Nanobody recognition of a bacterial aminotransferase

A glutamine on a helix of a putative bacterial N-acetyl-LL-diaminopimelate aminotransferase meets all three binding loops (CDRs) of the starting nanobody. The helical surface around it combines a nonpolar methionine and leucine with several acidic side chains.

Target sequence: MHQMMAAFKQRRDMFVAGLNEIPGISCRMPRGAFYAFANIRGTGMDSRACADFFLEQAGVACLSGASFGAAGEGFIRFSYANSLENLQEALERIRTALQKR

Starting nanobody: QVQLVESGGGLVQAGGSLRLSCAASRSIPGLRIRGWYRQAPGKQRELVADIYTKSYIIYADSVKGRFTIARDNAKNTAYLQMNSLKPEDTAVYYCNAKIFSEDTEDLWGQGTQVTVSS

Folding the sequences together gives this model.
Amino acid sequence: MHQMMAAFKQRRDMFVAGLNEIPGISCRMPRGAFYAFANIRGTGMDSRACADFFLEQAGVACLSGASFGAAGEGFIRFSYANSLENLQEALERIRTALQKR
Amino acid sequence: QVQLVESGGGLVQAGGSLRLSCAASRSIPGLRIRGWYRQAPGKQRELVADIYTKSYIIYADSVKGRFTIARDNAKNTAYLQMNSLKPEDTAVYYCNAKIFSEDTEDLWGQGTQVTVSS
């Protein structure tokens, strides 16, 4: 229990920090477990196009914020329930895909 | 083909400082220098510092507050500033990188000796 909570906090902290270092993306520290909501308005894409882009060009599955209604537009939901290694790989793939755009 | 080259090791008295450098021999897509490990004689290699992002860094408890890692992505170089060195910091220090591709690979340097005398 205690070690499991510490591991998720570490994954969350690293993943949120990494998202905020990608040009066009910002992310507030989530209060709940498992999900980060990234503001992707700086990418120039709407959330549905951005989710498709991350899946097709970075191989990162995520959920368009528009799935939660109009108030969710401009955001992408990412799961950080993954290993640190996989999260780091996802961040690198997203950064690289956006750079090539 | 790409190599990690460590430099900056040497002999130093306790309380002294050293700055290690690690440079990739050439730039390749997906290469990220991750950090530093060390291995003392008769011991297993242990993490010293791991830089996941510019702002998310993990240090071994034994070096927190004394060692600082930084990465210069433009130069494909990482640095380890080691202050307040102690004899127990004596080890071979290895730079580590990952190459993120279809098969993510670990890349290790040859190591640089750090010896801290009392």

Numbering runs sequentially along each chain and follows no antibody scheme. Every structure and every gain, loss or tie described here is computed, not measured. Each design modifies the incumbent, the best sequence so far.

The first design is E102S/E105L, which replaces two CDR3 glutamates that have no steady contact with the target. Computed binding goes down sharply, and the variant cannot be placed on the target with confidence. The contacts do not explain this loss.

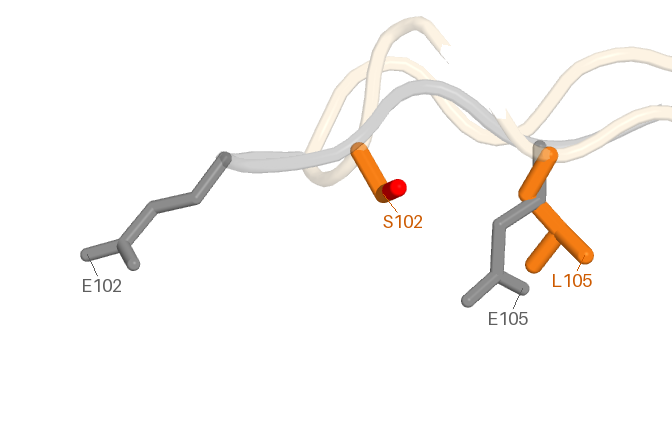
E102S/E105L laid onto the earlier pose, with old side chains gray and new ones orange; target residues, blue in other close-ups, are too distant to be drawn. Each close-up shows one of several predicted models, with close polar atoms joined by dashes; some don't hold up in repeat predictions, and the text doesn't count them.

In Y56N/F100N, asparagines replace a CDR2 tyrosine lying against target Q10, D13 and M14 and a CDR3 phenylalanine lying against target Q88, E89 and E92. The design ranks far lower and yields no reliable complex. Small amides probably cannot cover what the rings cover, though the two swaps cannot be judged separately.

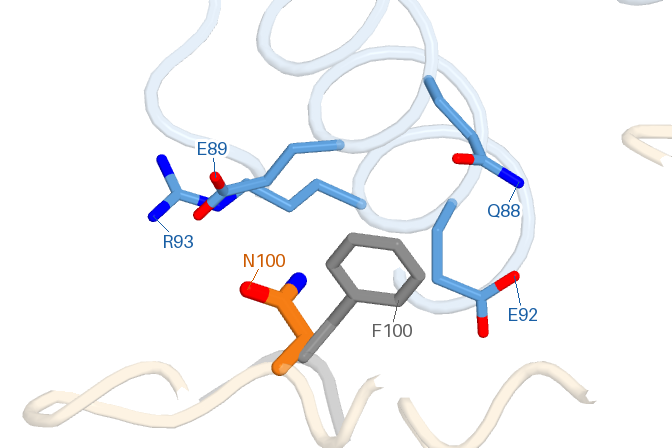
F100N laid onto the earlier pose, beside target Q88, E89, E92 and R93.

Y52L/K54G alters CDR2. Binder Y52 rests on target M14, L84 and Q88, and K54 on target E21, with backbone hydrogen bonds to Q88 and E21 respectively. The pair is predicted to impair binding severely, leaving the binder's position uncertain. Either the lost ring or the flexibility of glycine could be responsible.

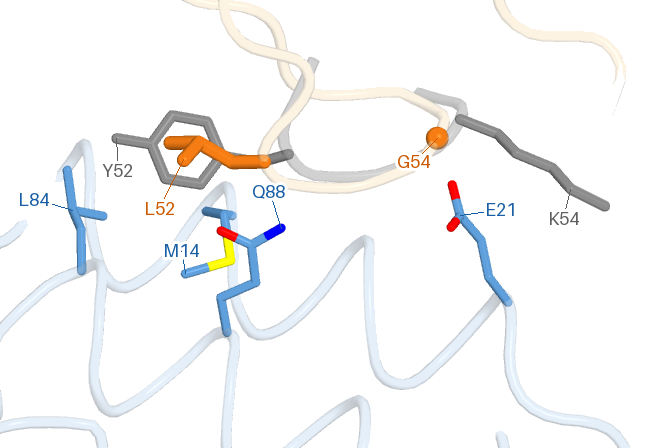
Y52L/K54G with target M14, E21, L84 and Q88.

Y52L alone takes the same ring away from target M14, L84 and Q88 while keeping binder K54. It ranks higher and becomes the incumbent. The leucine touches only target M14, a suitably nonpolar partner, so the tyrosine's hydroxyl may have been a poor fit here. The comparison also points to K54G as the harmful swap in the preceding pair, at least alongside leucine.

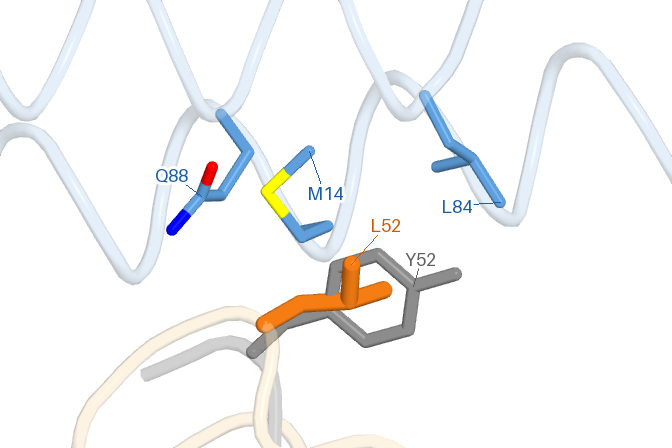
Y52L with target M14, L84 and Q88.

R34K changes a CDR1 arginine that, in this incumbent, leans on target Q88. Computed binding goes up, and the swap is kept. The lysine donates a hydrogen bond to Q88, perhaps because its compact charged tip approaches the amide more easily. Elsewhere, binder K98 settles against target E85, while binder D106 brings a like charge near that glutamate.

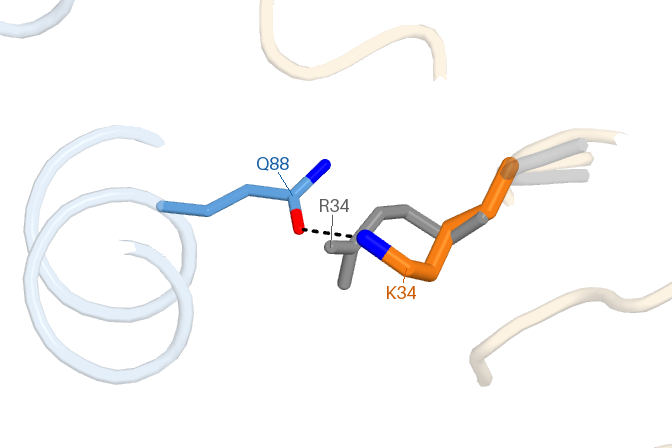
R34K with target Q88.

Y56W enlarges the ring that covers target Q10, D13 and M14. The swap is expected to hurt and is set aside. Tryptophan touches the same residues, so in this setting its extra bulk appears to reach no new partner.

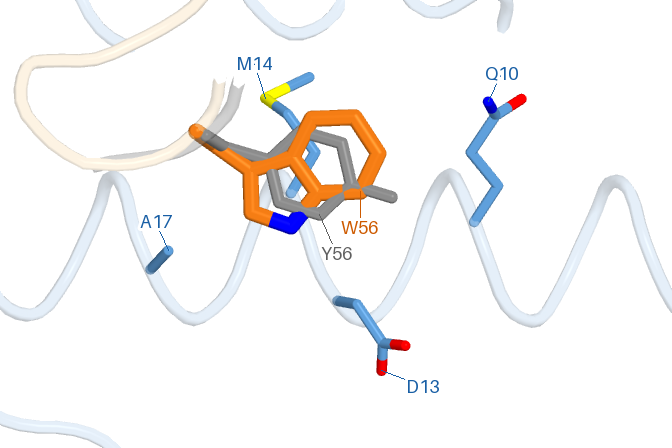
Y56W with target Q10, D13, M14 and A17.

L52F/Y56W/I58L combines that tryptophan with two neighbouring swaps. In the current incumbent, L52 touches target M14 and L84 and has a backbone hydrogen bond with Q88, Y56 covers target Q10, D13 and M14, and I58 grazes target Q10. The combination ranks higher, and all three swaps carry forward. F52 adds packing against target Q88, W56 now reaches target L84, and L58 brushes Q10 and L84. The gain comes although binder K98 loses a salt bridge to target E85, binder S101 loses a backbone hydrogen bond to target R93, and binder D103 nears the like-charged target E89. Since tryptophan alone ranks lower, the side chains probably fit the nonpolar patch as a group, and none can take sole credit.

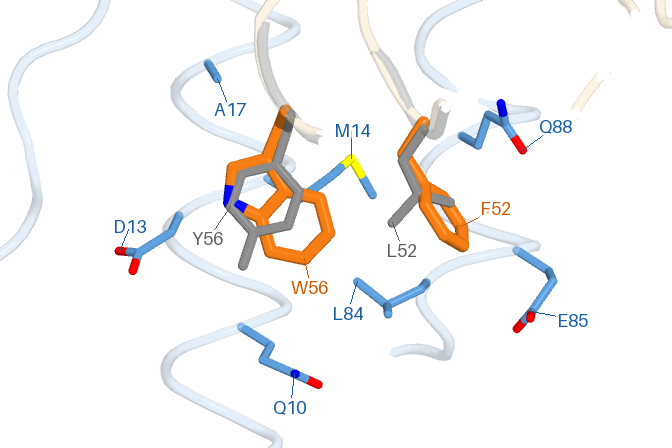
Y56W and L52F with target Q10, D13, M14, A17, L84, E85 and Q88.

W56M puts a flexible chain in place of the ring spanning target Q10, D13, M14 and L84. Computed binding falls steeply, and no dependable arrangement emerges. Methionine is also nonpolar, which suggests that this position needs a broad, rigid face as well as hydrophobicity.

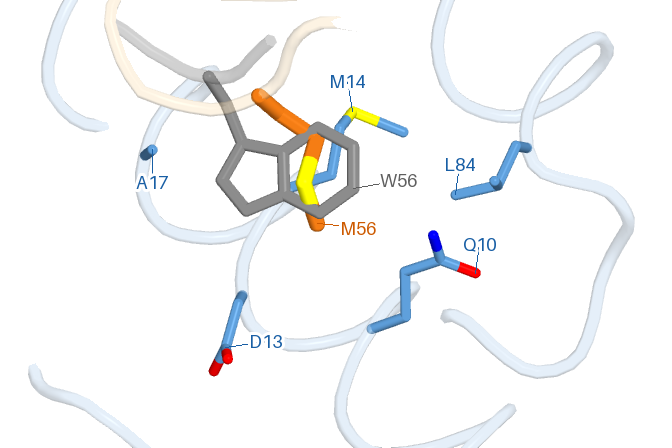
W56M with target Q10, D13, M14, A17 and L84.

F52T/F100R exchanges two phenylalanines, the first on target M14, L84 and Q88, the second on target Q88, E89 and E92. The design ranks far below the incumbent and has no trustworthy placement. Arginine might seem suited to the glutamates, but lost nonpolar packing at either position could outweigh that attraction.

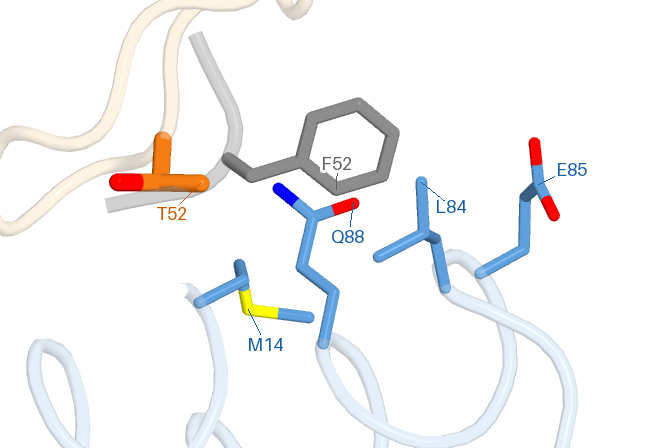
F52T laid onto the earlier pose, beside target M14, L84, E85 and Q88.

G30N/S55N replaces a CDR1 glycine with no steady target contact and a CDR2 serine hydrogen bonded to target E21. The pair is predicted to improve binding and is adopted. N55 keeps the hydrogen bonds and also presses against E21, while N30 just reaches target T96. Binder R32 and F52 gain packing on target E92 and E85 respectively, binder T104 gains a hydrogen bond to target E89, and binder D103 no longer crowds that charge. The benefit may come from this generally closer fit, to which either swap could contribute.

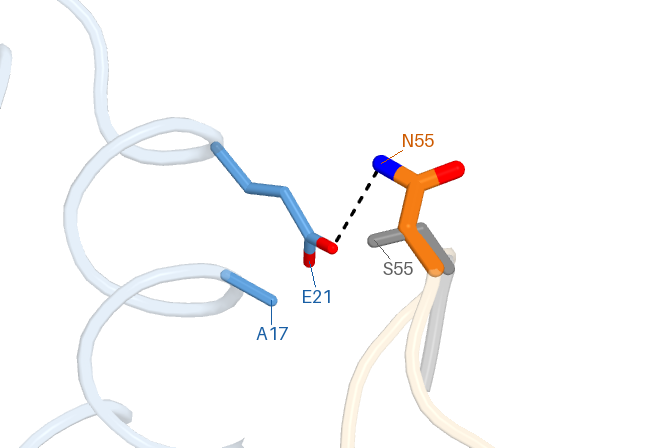
S55N with target A17 and E21.

S101G removes a CDR3 side chain in glancing contact with target E89. Computed binding is essentially unchanged, so the incumbent stays. Backbone hydrogen bonds form between G101 and target E89 and between binder I51 and target Q88, but binder T104 loses its bond to E89 and binder R32 its packing on E92. The gains and losses plausibly cancel.

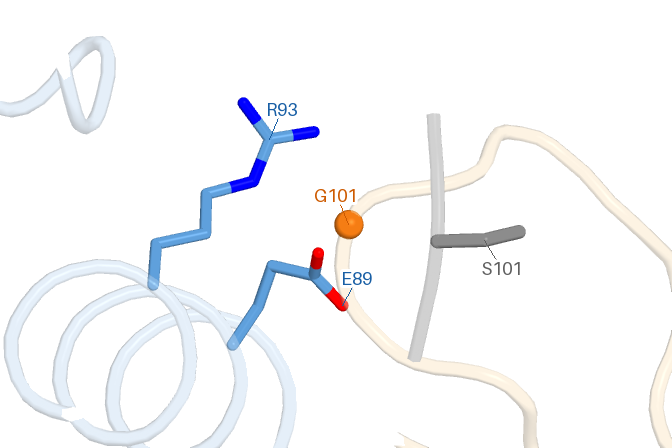
S101G with target E89 and R93.

K54R/E102R places arginines where a lysine lies against target E21 and a glutamate skims target R93. This design ranks higher and takes over as incumbent. R54 retains the backbone hydrogen bond to E21 without the packing, and R102 still only skims R93. Binder K34 gains packing on target Q88, and binder D50 comes near the like-charged target E85. No new salt bridge explains the result, although a more positive binder may better complement this largely acidic site.

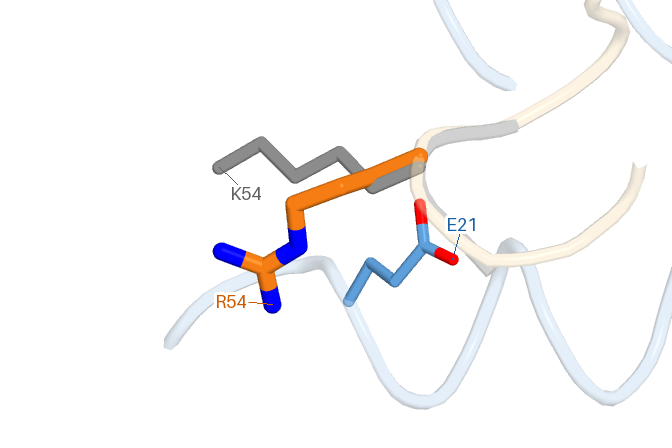
K54R with target E21.

R32E/K34L/R102Y changes three basic residues. R32 packs against target E92 and forms a salt bridge with it, close to target R95; K34 hydrogen bonds to target Q88; and R102 lightly touches target R93. The swaps are expected to hurt badly, and no convincing complex forms. An acid facing E92 and a leucine unable to bond with Q88 are both plausible causes.

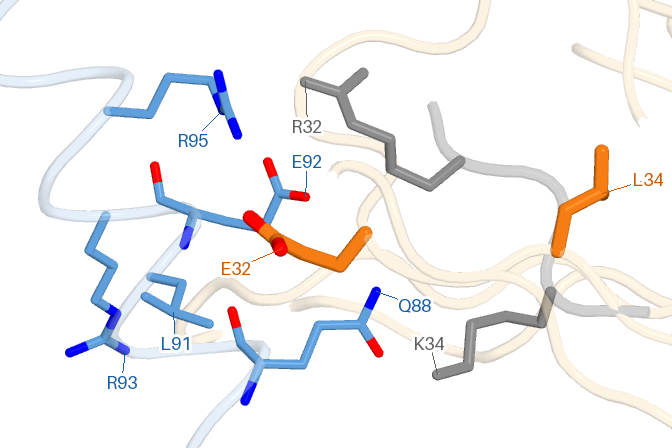
R32E and K34L laid onto the earlier pose, beside target Q88, L91, E92, R93 and R95.

L58F/F100R alters a leucine at the fringe of target Q10 and L84 and the ring on target Q88, E89 and E92. Computed binding goes down a long way, with no settled position for the binder. Both designs containing F100R fare this way, which casts suspicion on it without isolating it.

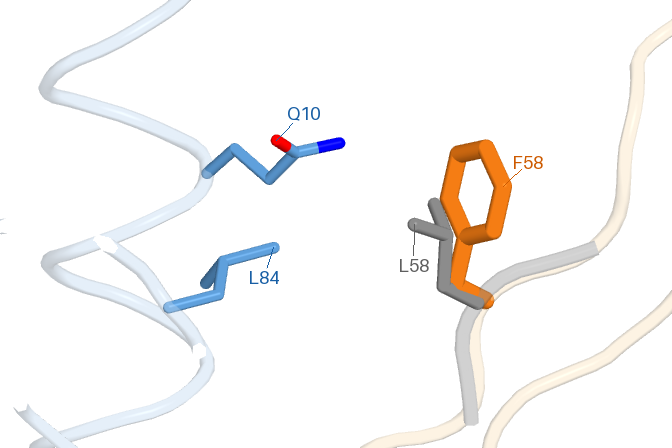
L58F laid onto the earlier pose, beside target Q10 and L84.

R32H/F52L replaces the arginine paired with target E92 and the ring against target M14, L84, E85 and Q88. The design ranks lower. Histidine offers E92 a hydrogen bond in place of the salt bridge, L52 misses target E85, and binder W56 loses target L84. A restored salt bridge between binder K98 and target E85 apparently does not compensate.

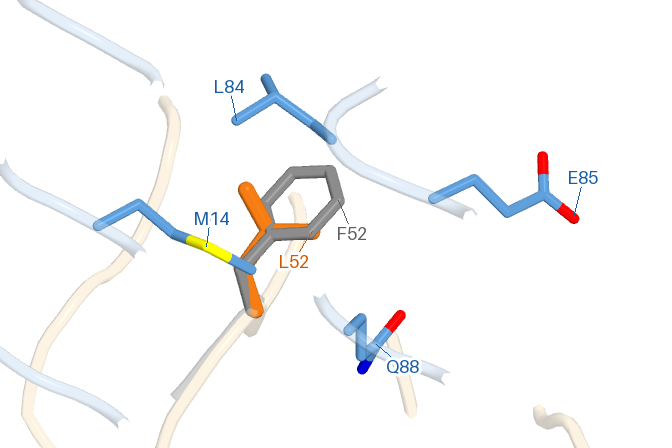
F52L with target M14, L84, E85 and Q88.

R32N/W56Y changes that same arginine and the tryptophan, which by now covers target Q10, D13, M14, A17 and L84. These swaps are predicted to impair binding greatly. N32 only hydrogen bonds to target E92, and the tyrosine covers just target D13 and M14. The lost charge pair and the smaller footprint may both matter.

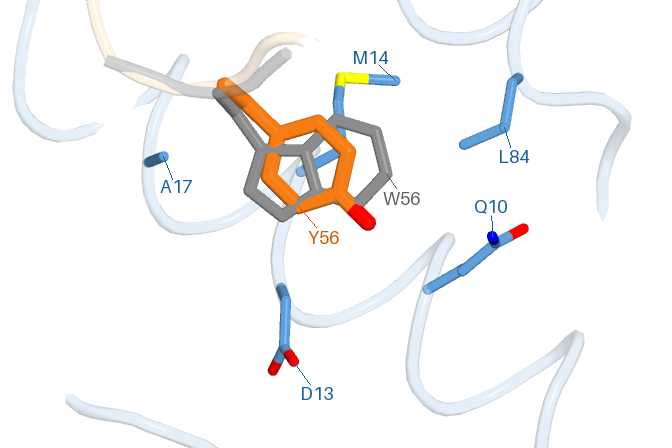
W56Y with target Q10, D13, M14, A17 and L84.

R32Q/L58E makes the partner of target E92 neutral and puts an acid where leucine grazes target Q10 and L84. It ranks far lower. Q32 rests on E92 without a salt bridge, and E58 remains peripheral. The cost could lie in the missing attraction, in added negative charge near an acidic surface, or in both.

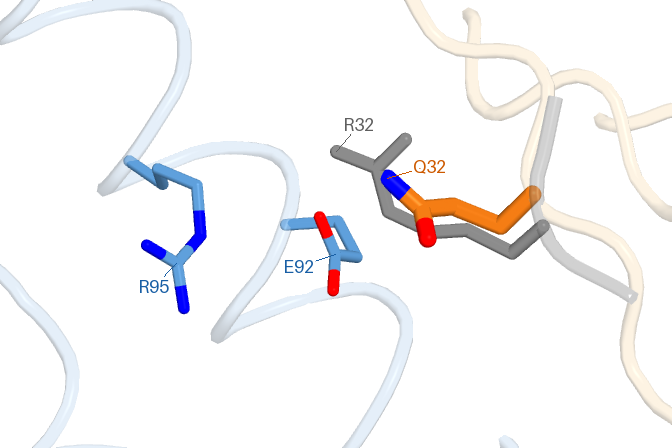
R32Q with target E92 and R95.

The best design overall is the incumbent established by K54R/E102R. It differs from the start by G30N/R34K/Y52F/K54R/S55N/Y56W/I58L/E102R, ranks far higher, and has a confidently predicted interface.

Final nanobody: QVQLVESGGGLVQAGGSLRLSCAASRSIPNLRIKGWYRQAPGKQRELVADIFTRNWILYADSVKGRFTIARDNAKNTAYLQMNSLKPEDTAVYYCNAKIFSRDTEDLWGQGTQVTVSS

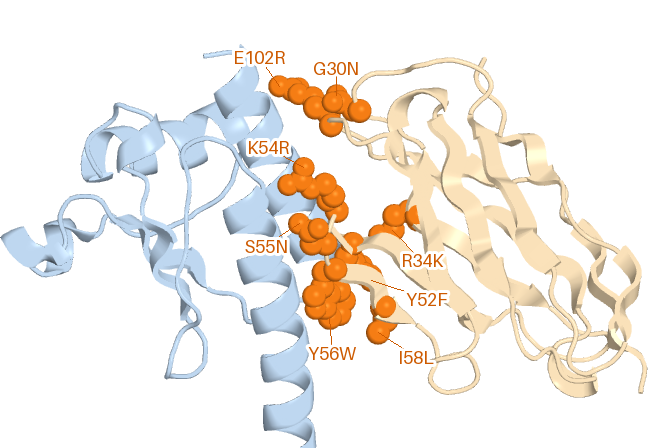
The whole final complex, with the target pale blue, the binder pale orange and side chains that differ from the start as orange spheres.

The predictions favor a binder that covers target M14 and L84 with nonpolar side chains at positions 52 and 56, best supplied here by phenylalanine and tryptophan in company with L58. They also favor keeping binder F100 across target Q88, E89 and E92. Polar partners surround this packing: an arginine at 32 for target E92, a lysine at 34 for target Q88, and hydrogen bonds from binder T53, R54 and N55 to target E21.

The changes to avoid, by the same predictions, are a nonaromatic residue at 56 and glycine at 54. Removing the charge at 32 or the ring at 100 also looks unfavorable, although that evidence comes only from combined swaps. Neighbouring positions are best judged together, since the tryptophan that lowers computed binding on its own belongs to the highest-ranking design.